The target is a protein identified as a surface antigen, and its partner here is a 79-residue minibinder.

Target sequence: MTLRVFAAAGLALALAGCTTIAPQQQNAVEARWAGQPAGVFFAQFGPPTADVQSGGNTLYSWKGGYRNRKVPATYAKKPDGSRGKQTSPARTDYLSCSVQLTVSSDYVIRSVRLVGDRRQPGGPSWCEEVLAGAKAS

Starting binder sequence: MSKEIKEIIEKGIKKLKSEIDDIIQNYKKGKKYSPSEIKRYYRWSKLFIKGMEKYSNKKVKKFIKLLKELKKIIKEIKQ

Co-folded model of the target and the binder:
Amino acid sequence: MTLRVFAAAGLALALAGCTTIAPQQQNAVEARWAGQPAGVFFAQFGPPTADVQSGGNTLYSWKGGYRNRKVPATYAKKPDGSRGKQTSPARTDYLSCSVQLTVSSDYVIRSVRLVGDRRQPGGPSWCEEVLAGAKAS
Amino acid sequence: MSKEIKEIIEKGIKKLKSEIDDIIQNYKKGKKYSPSEIKRYYRWSKLFIKGMEKYSNKKVKKFIKLLKELKKIIKEIKQ
């Protein structure tokens, strides 16, 4: 009775939260890293490339996740199932991930802005993949 | 703090310590550094460590001593 009654009372407080604007999670990288110590991020992925003071926060630039990915040529399929005309040439994708972290004076990640990323059909973006690391909590 | 996170932090400390040791040794051998170059390494190393002080161990304390030496070099270059 007591714990379940308190849970129902907590739900009543959530009604005020349910009327709020949708969470400001602008991207999955931010969803993963907001609230984490900045040191845990940089220990895993390397140091920032630049830093700029912004009010009570510091903006850290980070770039990494460099990979050359070969993409094969594509071909049309004839009605008999055989390979037709080439529809796109083979290419090499030069992947990287570039982000900007807003970090508080007590070294906590407040937000992550994606500066350079690559969409990957059917899966996480390149930044989401590269920055999928262990969290403190 | 999980064991995994502690190991990640200690690996990062070891890597940063190696980079700072190289800078200090090269400076002692006469390599010239701009103040902004050394100050950037100092700020970034502090960023790494300051949020992690509550997980204090022997390696963190040794790294803090190394940062003090780097700060001394910054003062020397500014003169």
């Amino acid at each position: 009775m007591t714990l379940r009654v308190f849970a129902a009372a907590g739900l009543a407080l959530a009604l005020a939260g349910c009327t709020t604007i949708a969470p400001q999670q602008q991207n999955a990288v931010e969803a993963r890293w907001a609230g984490q110590p900045a040191g845990v991020f940089f220990a895993q992925f390397g140091p920032p490339t630049a830093d700029v003071q912004s009010g009570g926060n510091t903006l850290y630039s980070w770039k990494g996740g460099y990979r050359n990915r070969k993409v094969p040529a594509t071909y049309a399929k004839k009605p008999d199932g055989s390979r037709g005309k080439q529809t796109s040439p083979a290419r090499t994708d030069y992947l990287s991930c570039s982000v900007q972290l807003t970090v508080s004076s007590d070294y906590v990640i407040r937000s992550v802005r994606l500066v350079g990323d690559r969409r990957q059909p059917g899966g996480p973006s390149w930044c989401e993949e590269v920055l999928a690391g262990a969290k403190a909590s | 703090m999980s064991k995994e996170i502690k190991e990640i932090i200690e690996k990062g400390i070891k890597k940063l310590k190696s980079e700072i040791d190289d800078i200090i040794q090269n400076y002692k051998k006469g390599k010239k550094y701009s103040p902004s170059e050394i100050k950037r390494y100092y700020r970034w190393s502090k960023l790494f460590i300051k949020g992690m002080e509550k997980y204090s161990n022997k390696k963190v304390k040794k790294f803090i001593k190394l940062l003090k030496e780097l700060k001394k070099i910054i003062k020397e270059i500014k003169q």

The site includes a short target helix, running through A38, G39, V40, F42, A43 and Q44, and the adjoining loop with P47 and P48. Nearby lie the strand residues D51, Y60 and Y107 and the tail of the chain, A134 to A136. The binder meets this surface with two helices, the first carrying I5 and I8 and the second R43, W44, L47, F48 and K50. All structures and outcomes below are computed, so the effects are plausible predictions that no experiment has checked. Each variant is compared with the reference, the best design so far, which is initially the starting binder.

The first variant is W44M. In the binder's second helix, W44 lies against target residues P48 to D51 and hydrogen-bonds to D51. Predicted binding is reduced. The model finds no reliable placement for the variant, perhaps because this starting arrangement depends on the broad ring and hydrogen-bond donor that methionine lacks.

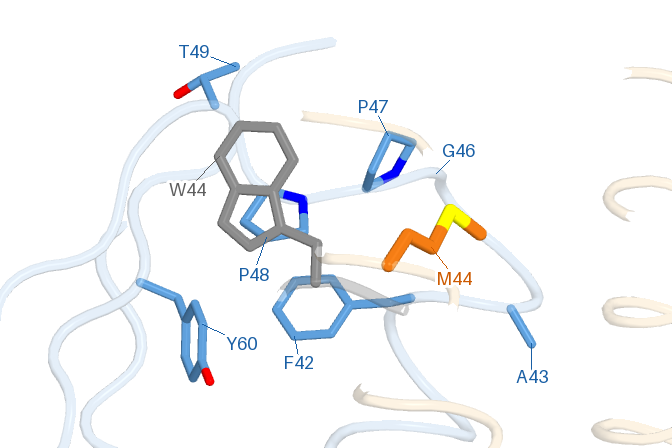
W44M near target P48, T49 and Y60, with the old side chain in gray, the new one in orange and target residues in blue. Each close-up shows one of several predicted models, with close polar atoms joined by dashes; the text goes by what most predictions agree on, which may be fewer bonds.

The next variant combines M1F and R40Q. The binder's terminal M1 rests on target A136, while R40, in the second helix, only grazes target D51. The pair is inferior by the score and yields no trustworthy complex. Removing a positive charge near the aspartate may matter, but its effect cannot be separated from that of the phenylalanine.

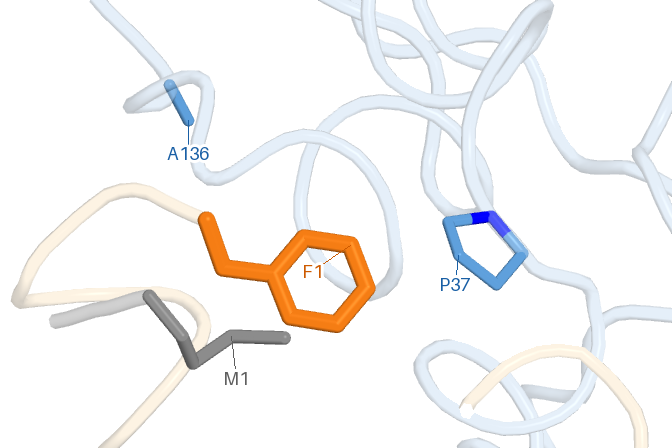
M1F with target P37 and A136.

I8R, I9F and K50R alter both helices. I8 contacts target A43 and Q44, I9 brushes A43, and K50 lies against target Y107. The result is a large predicted loss, with no dependable binding position. All three side chains grow, so crowding is a possible cause.

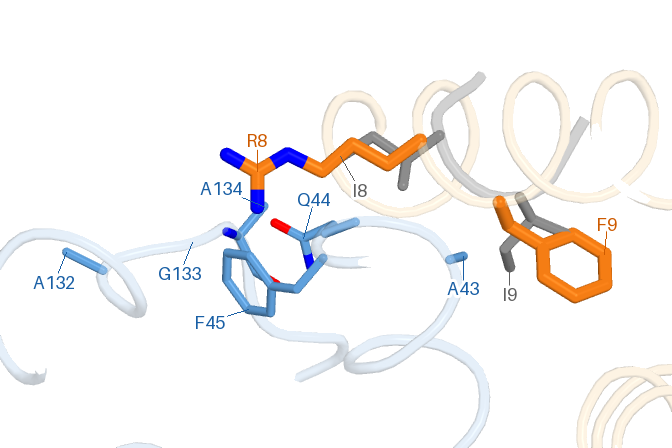
I8R and I9F near target A43, Q44 and A134.

I8K, on its own, replaces the isoleucine that touches target A43 and Q44. Predicted binding is essentially unchanged, and the substitution is not kept. Lysine stays against Q44 but leaves A43, and binder M52 loses contact with target V40. Position 8 can apparently accept a charge, perhaps because lysine's hydrocarbon stem still offers some packing.

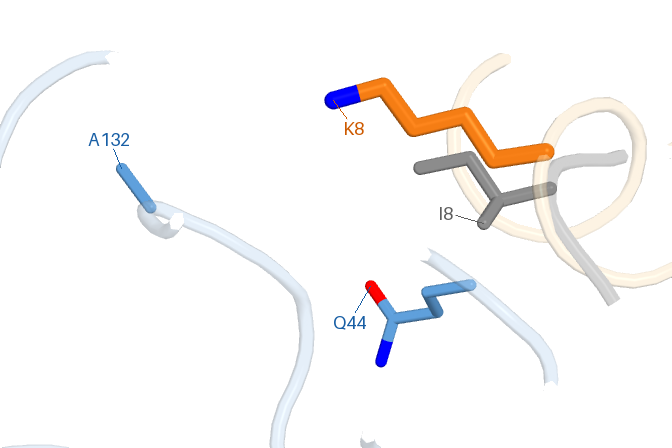
I8K with target Q44 and A132.

R40H changes the arginine at the fringe of target D51. This gives a predicted loss, and the binder can no longer be placed with confidence. So light a contact hardly explains the result, although the shorter, mostly neutral histidine would offer less attraction to the aspartate.

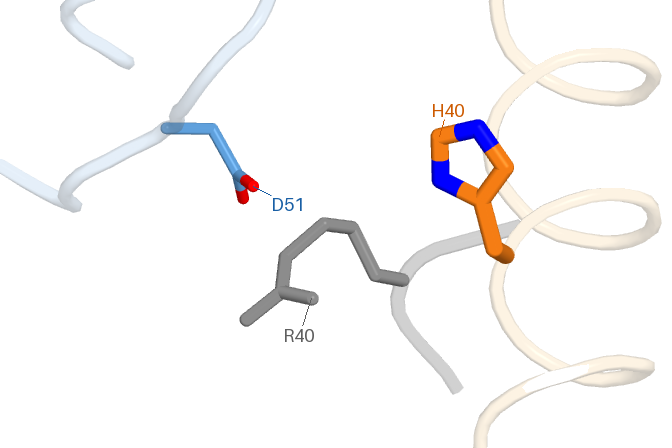
R40H with target D51.

In L47Q with K50G, the binder gives up a leucine nestled among target A38, F42, P48, Y60 and Y107, and the lysine beside Y107. The variant is inferior by the score. Glutamine hydrogen-bonds to Y60 but leaves A38 and Y107, and glycine scarcely reaches Y107. The binder shifts, and W44 loses its hydrogen bond to D51. One new polar contact probably cannot repay the nonpolar packing given up.

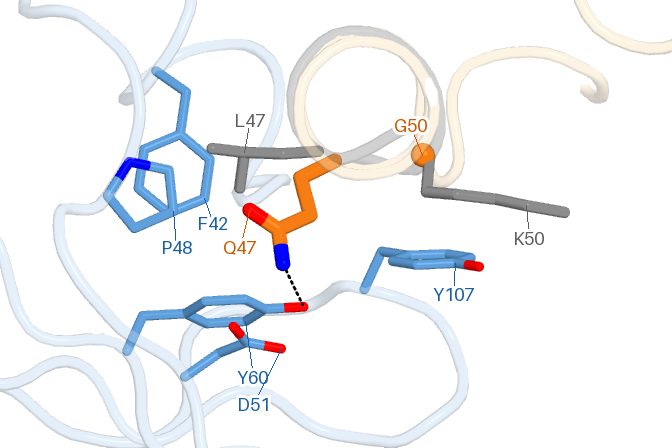
L47Q and K50G among target F42, P48, Y60 and Y107.

I8K returns with S34T and F48Y. I8 touches target A43 and Q44, S34 sits in a binder loop with no lasting target contact, and F48 covers target G39 and A43. Predicted binding is improved, and this variant becomes the reference. Y48 hydrogen-bonds to the backbone of target F42 and packs against F42, A43 and P47. Binder W44 also reaches P47, though it gives up its hydrogen bond to D51. Since K8 was neutral alone and T34 makes no steady contact, the tyrosine is the likeliest contributor, but it is never tested separately.

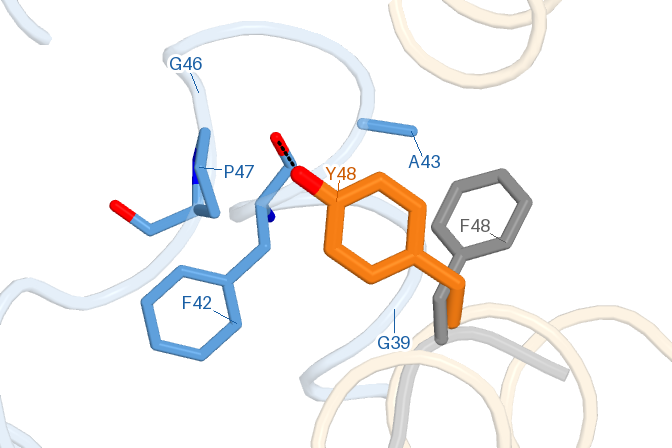
F48Y with target G39, F42, A43 and P47.

R40Y, R43M and Y48W follow. R40 skims target D51, R43 forms a salt bridge with it, and Y48 holds the new hydrogen bond to F42. The variant is far inferior by the score, and no credible complex emerges. It removes both arginines near the aspartate as well as the tyrosine hydroxyl, and any of these could be costly.

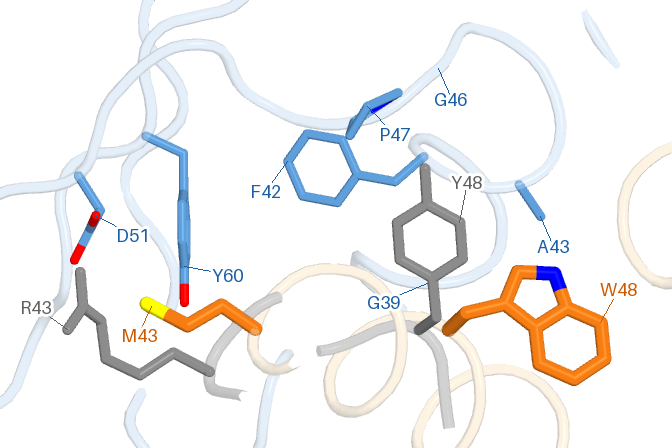
Y48W and R43M with target F42, A43, P47 and D51.

R43K changes only the binder's salt-bridge partner for target D51. Predicted binding is sharply reduced, leaving the binder's position uncertain. Because lysine keeps the charge, the likely requirement is arginine's reach and its flat guanidinium group, which can engage both oxygens of a carboxylate.

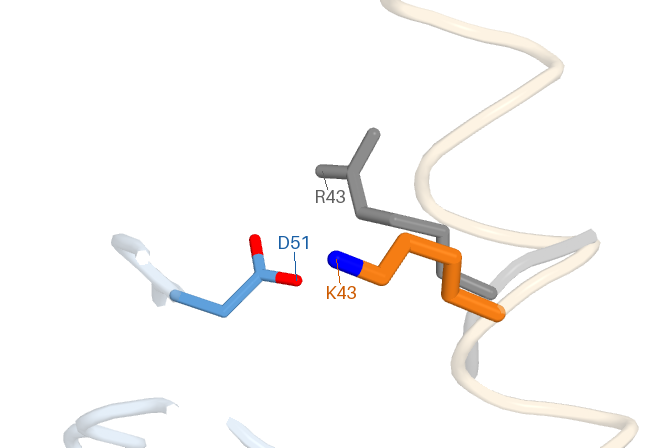
R43K with target D51.

Another variant joins I9M, L47M and K50W. In the reference, I9 contacts target A43, L47 contacts F42, P48, Y60 and Y107, and K50 lies along Y107. A large predicted loss follows. M9 adds Q44 and M47 trades P48 for A38, while W50 only skims P37 and Y107; binder Y48 also loses P47. These contacts do not account well for the size of the loss, though the tryptophan evidently makes little use of its bulk.

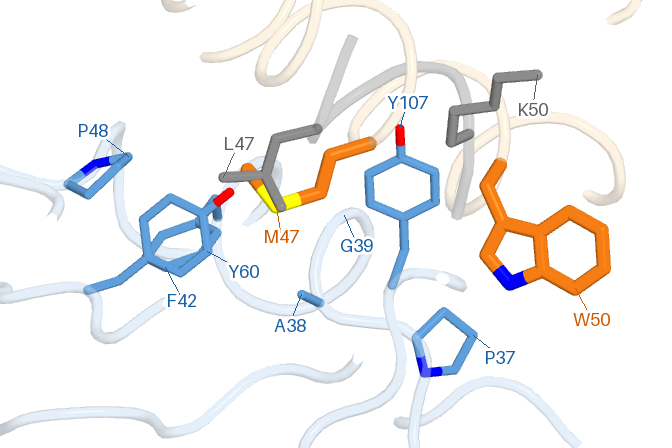
L47M and K50W with target A38, F42, Y60 and Y107.

K8S, K46R and Y48W replace two lysines with light contacts, K8 at target A43 and Q44 and K46 at Y107, along with the tyrosine bonded to F42. By the score, this variant is much inferior. S8 gains a hydrogen bond to Q44, but R46 finds no stable partner, and W48 sits on G39 and A43 without the backbone bond. The binder shifts and I9 leaves A43. Tryptophan may fit this spot poorly, although both variants containing it carry other substitutions.

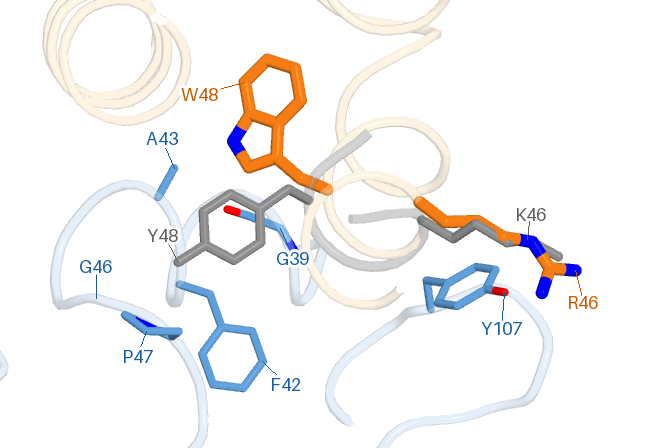
Y48W and K46R with target G39, F42, A43 and Y107.

W44M is now paired with K46M. Here W44 lies on target P47, P48 and T49, and K46 is at the edge of Y107. The pair brings a predicted gain and is carried forward as the reference. M44 packs against F42 and P48, and M46 against Y107. As the binder shifts, R40 forms a salt bridge with D51, I5 reaches V40 and K8 settles on A43, while Y48 loses its backbone hydrogen bond. W44M alone was a loss in the starting binder, so context appears to matter: the tryptophan had since lost its bond to D51, and M46 may supply compensating nonpolar contact.

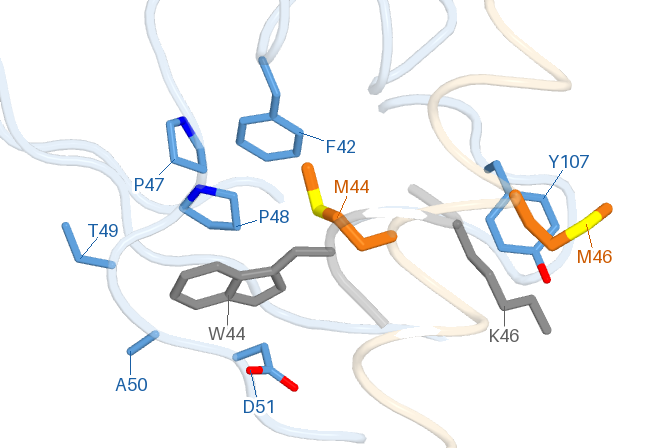
W44M and K46M with target F42, P48, D51 and Y107.

G12S adds a small side chain in the first helix, where glycine has no persistent target contact. The variant is superior by the score and becomes the reference. Serine touches target A43 only lightly, which explains little. Replacing a flexible glycine may instead steady the helix.

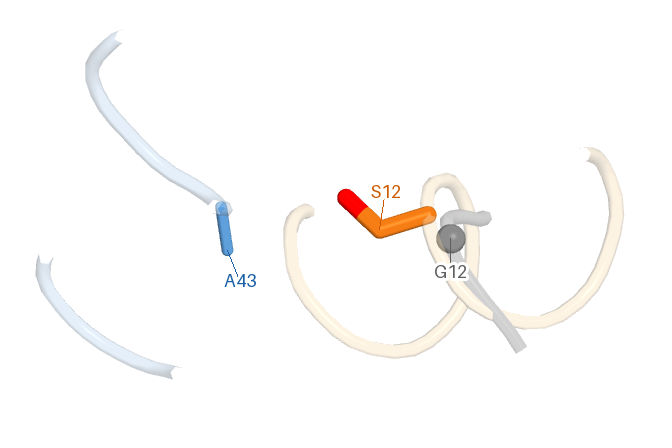
G12S with target A43.

R43Q and M46L come next. R43 now both bridges to target D51 and hydrogen-bonds to Q53, and M46 rests on Y107. Predicted binding is greatly reduced. Both new side chains merely brush Y107, the binder moves, and R40 also loses its salt bridge. With neither arginine pairing with D51, the loss is consistent with the earlier sensitivity of position 43, though the leucine may contribute.

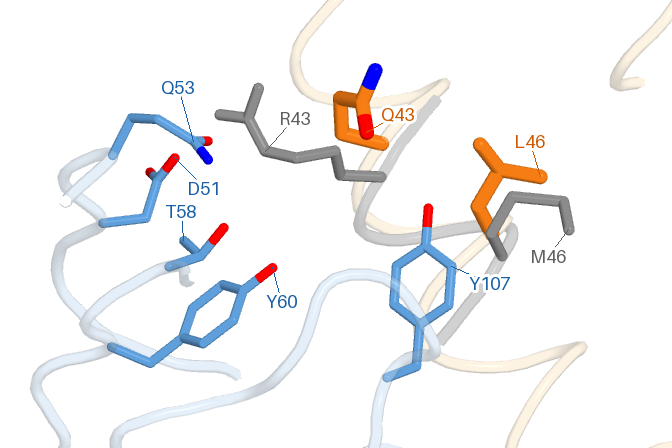
R43Q and M46L with target D51, Q53 and Y107.

I5K, I9A and G51K affect the contacts around the target helix. Binder I5 packs against target V40 and A134, I9 against A43, and G51 lies just within reach of P37 and V40. The predicted loss is large, and no convincing complex is found. Putting two charges against nonpolar surface while trimming I9 is a plausible cause.

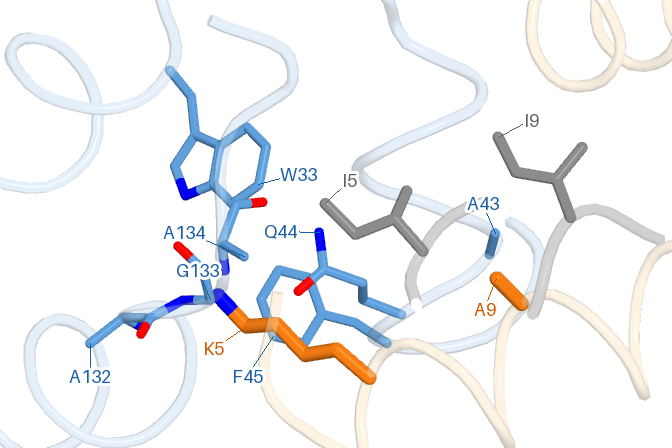
I5K and I9A near target A43, Q44 and A134.

G51P alone replaces that second-helix glycine, which has only faint contact with target P37 and V40. Predicted binding is improved, making this the new reference. Proline packs against both residues, and binder M1 regains A136, although L47 leaves A38. Proline often disrupts a helix, but here its compact nonpolar ring seems to fill space that glycine left empty.

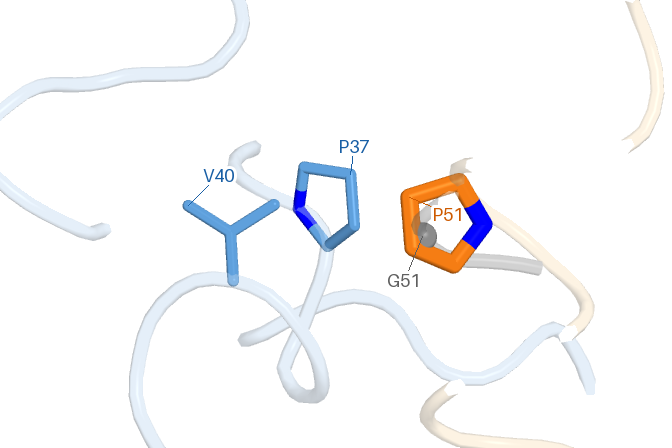
G51P with target P37 and V40.

R40H, Y48D and K50G remove, respectively, a salt bridge to target D51, a ring lying on G39, F42 and A43, and a contact with Y107. The variant is far inferior by the score and is not kept. H40 hardly reaches D51, and neither D48 nor G50 holds any target contact. The first helix loses its contacts with A134 and, through K8, with Q44. Stripping three separate contacts probably explains the loss, but their shares are unknown.

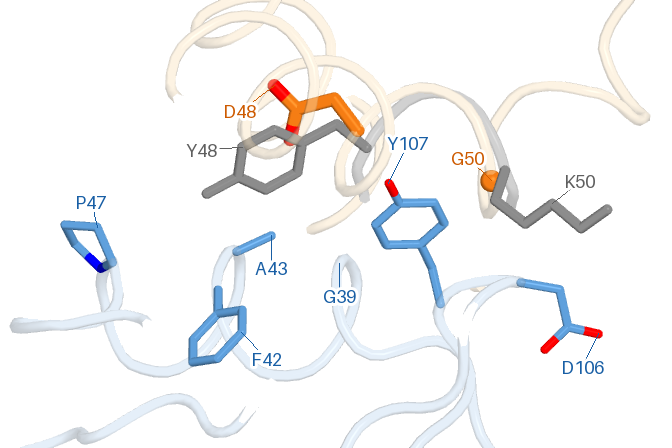
Y48D and K50G with target G39, F42, A43 and Y107.

The best design overall is the G51P variant, which carries I8K, G12S, S34T, W44M, K46M, F48Y and G51P. It is far superior to the starting binder by the score, and its interface is modelled with confidence.

Final binder sequence: MSKEIKEKIEKSIKKLKSEIDDIIQNYKKGKKYTPSEIKRYYRMSMLYIKPMEKYSNKKVKKFIKLLKELKKIIKEIKQ

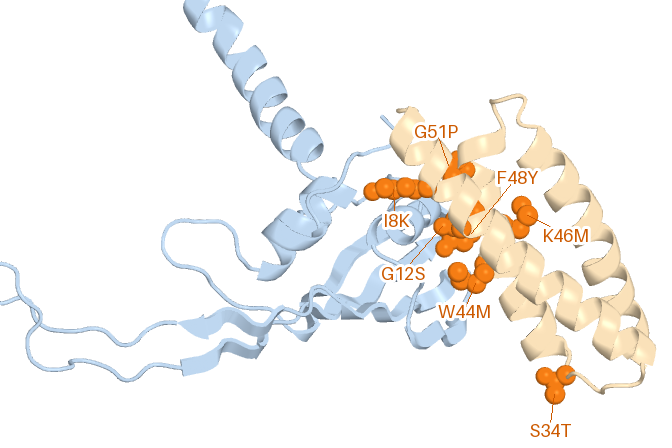
The whole final complex, with the target in pale blue, the binder in pale orange and side chains that differ from the start as orange spheres.

For this target, the predictions favor a mostly nonpolar face with arginines at one edge. Binder R43 engages target D51 and Q53, and R40 adds a second salt bridge to D51. Lysine at 43 and histidine at 40 each bring a predicted loss on their own. In the center, the favored residues are leucine at 47, against target F42, Y60 and Y107, and tyrosine at 48, over G39, F42 and A43. M46 and K50 flank target Y107, while methionine at 44 covers P48 but is favored only in the later setting that includes M46.

Around the target helix, the predictions favor isoleucines at binder positions 5 and 9, and serine at 12 and proline at 51 in place of glycine; position 8 tolerates lysine. Choices to treat with caution are charges at 5 or 51, glutamine at 47, tryptophan or aspartate at 48, and glycine or tryptophan at 50. Each appears only alongside other substitutions, but always in a variant with reduced predicted binding.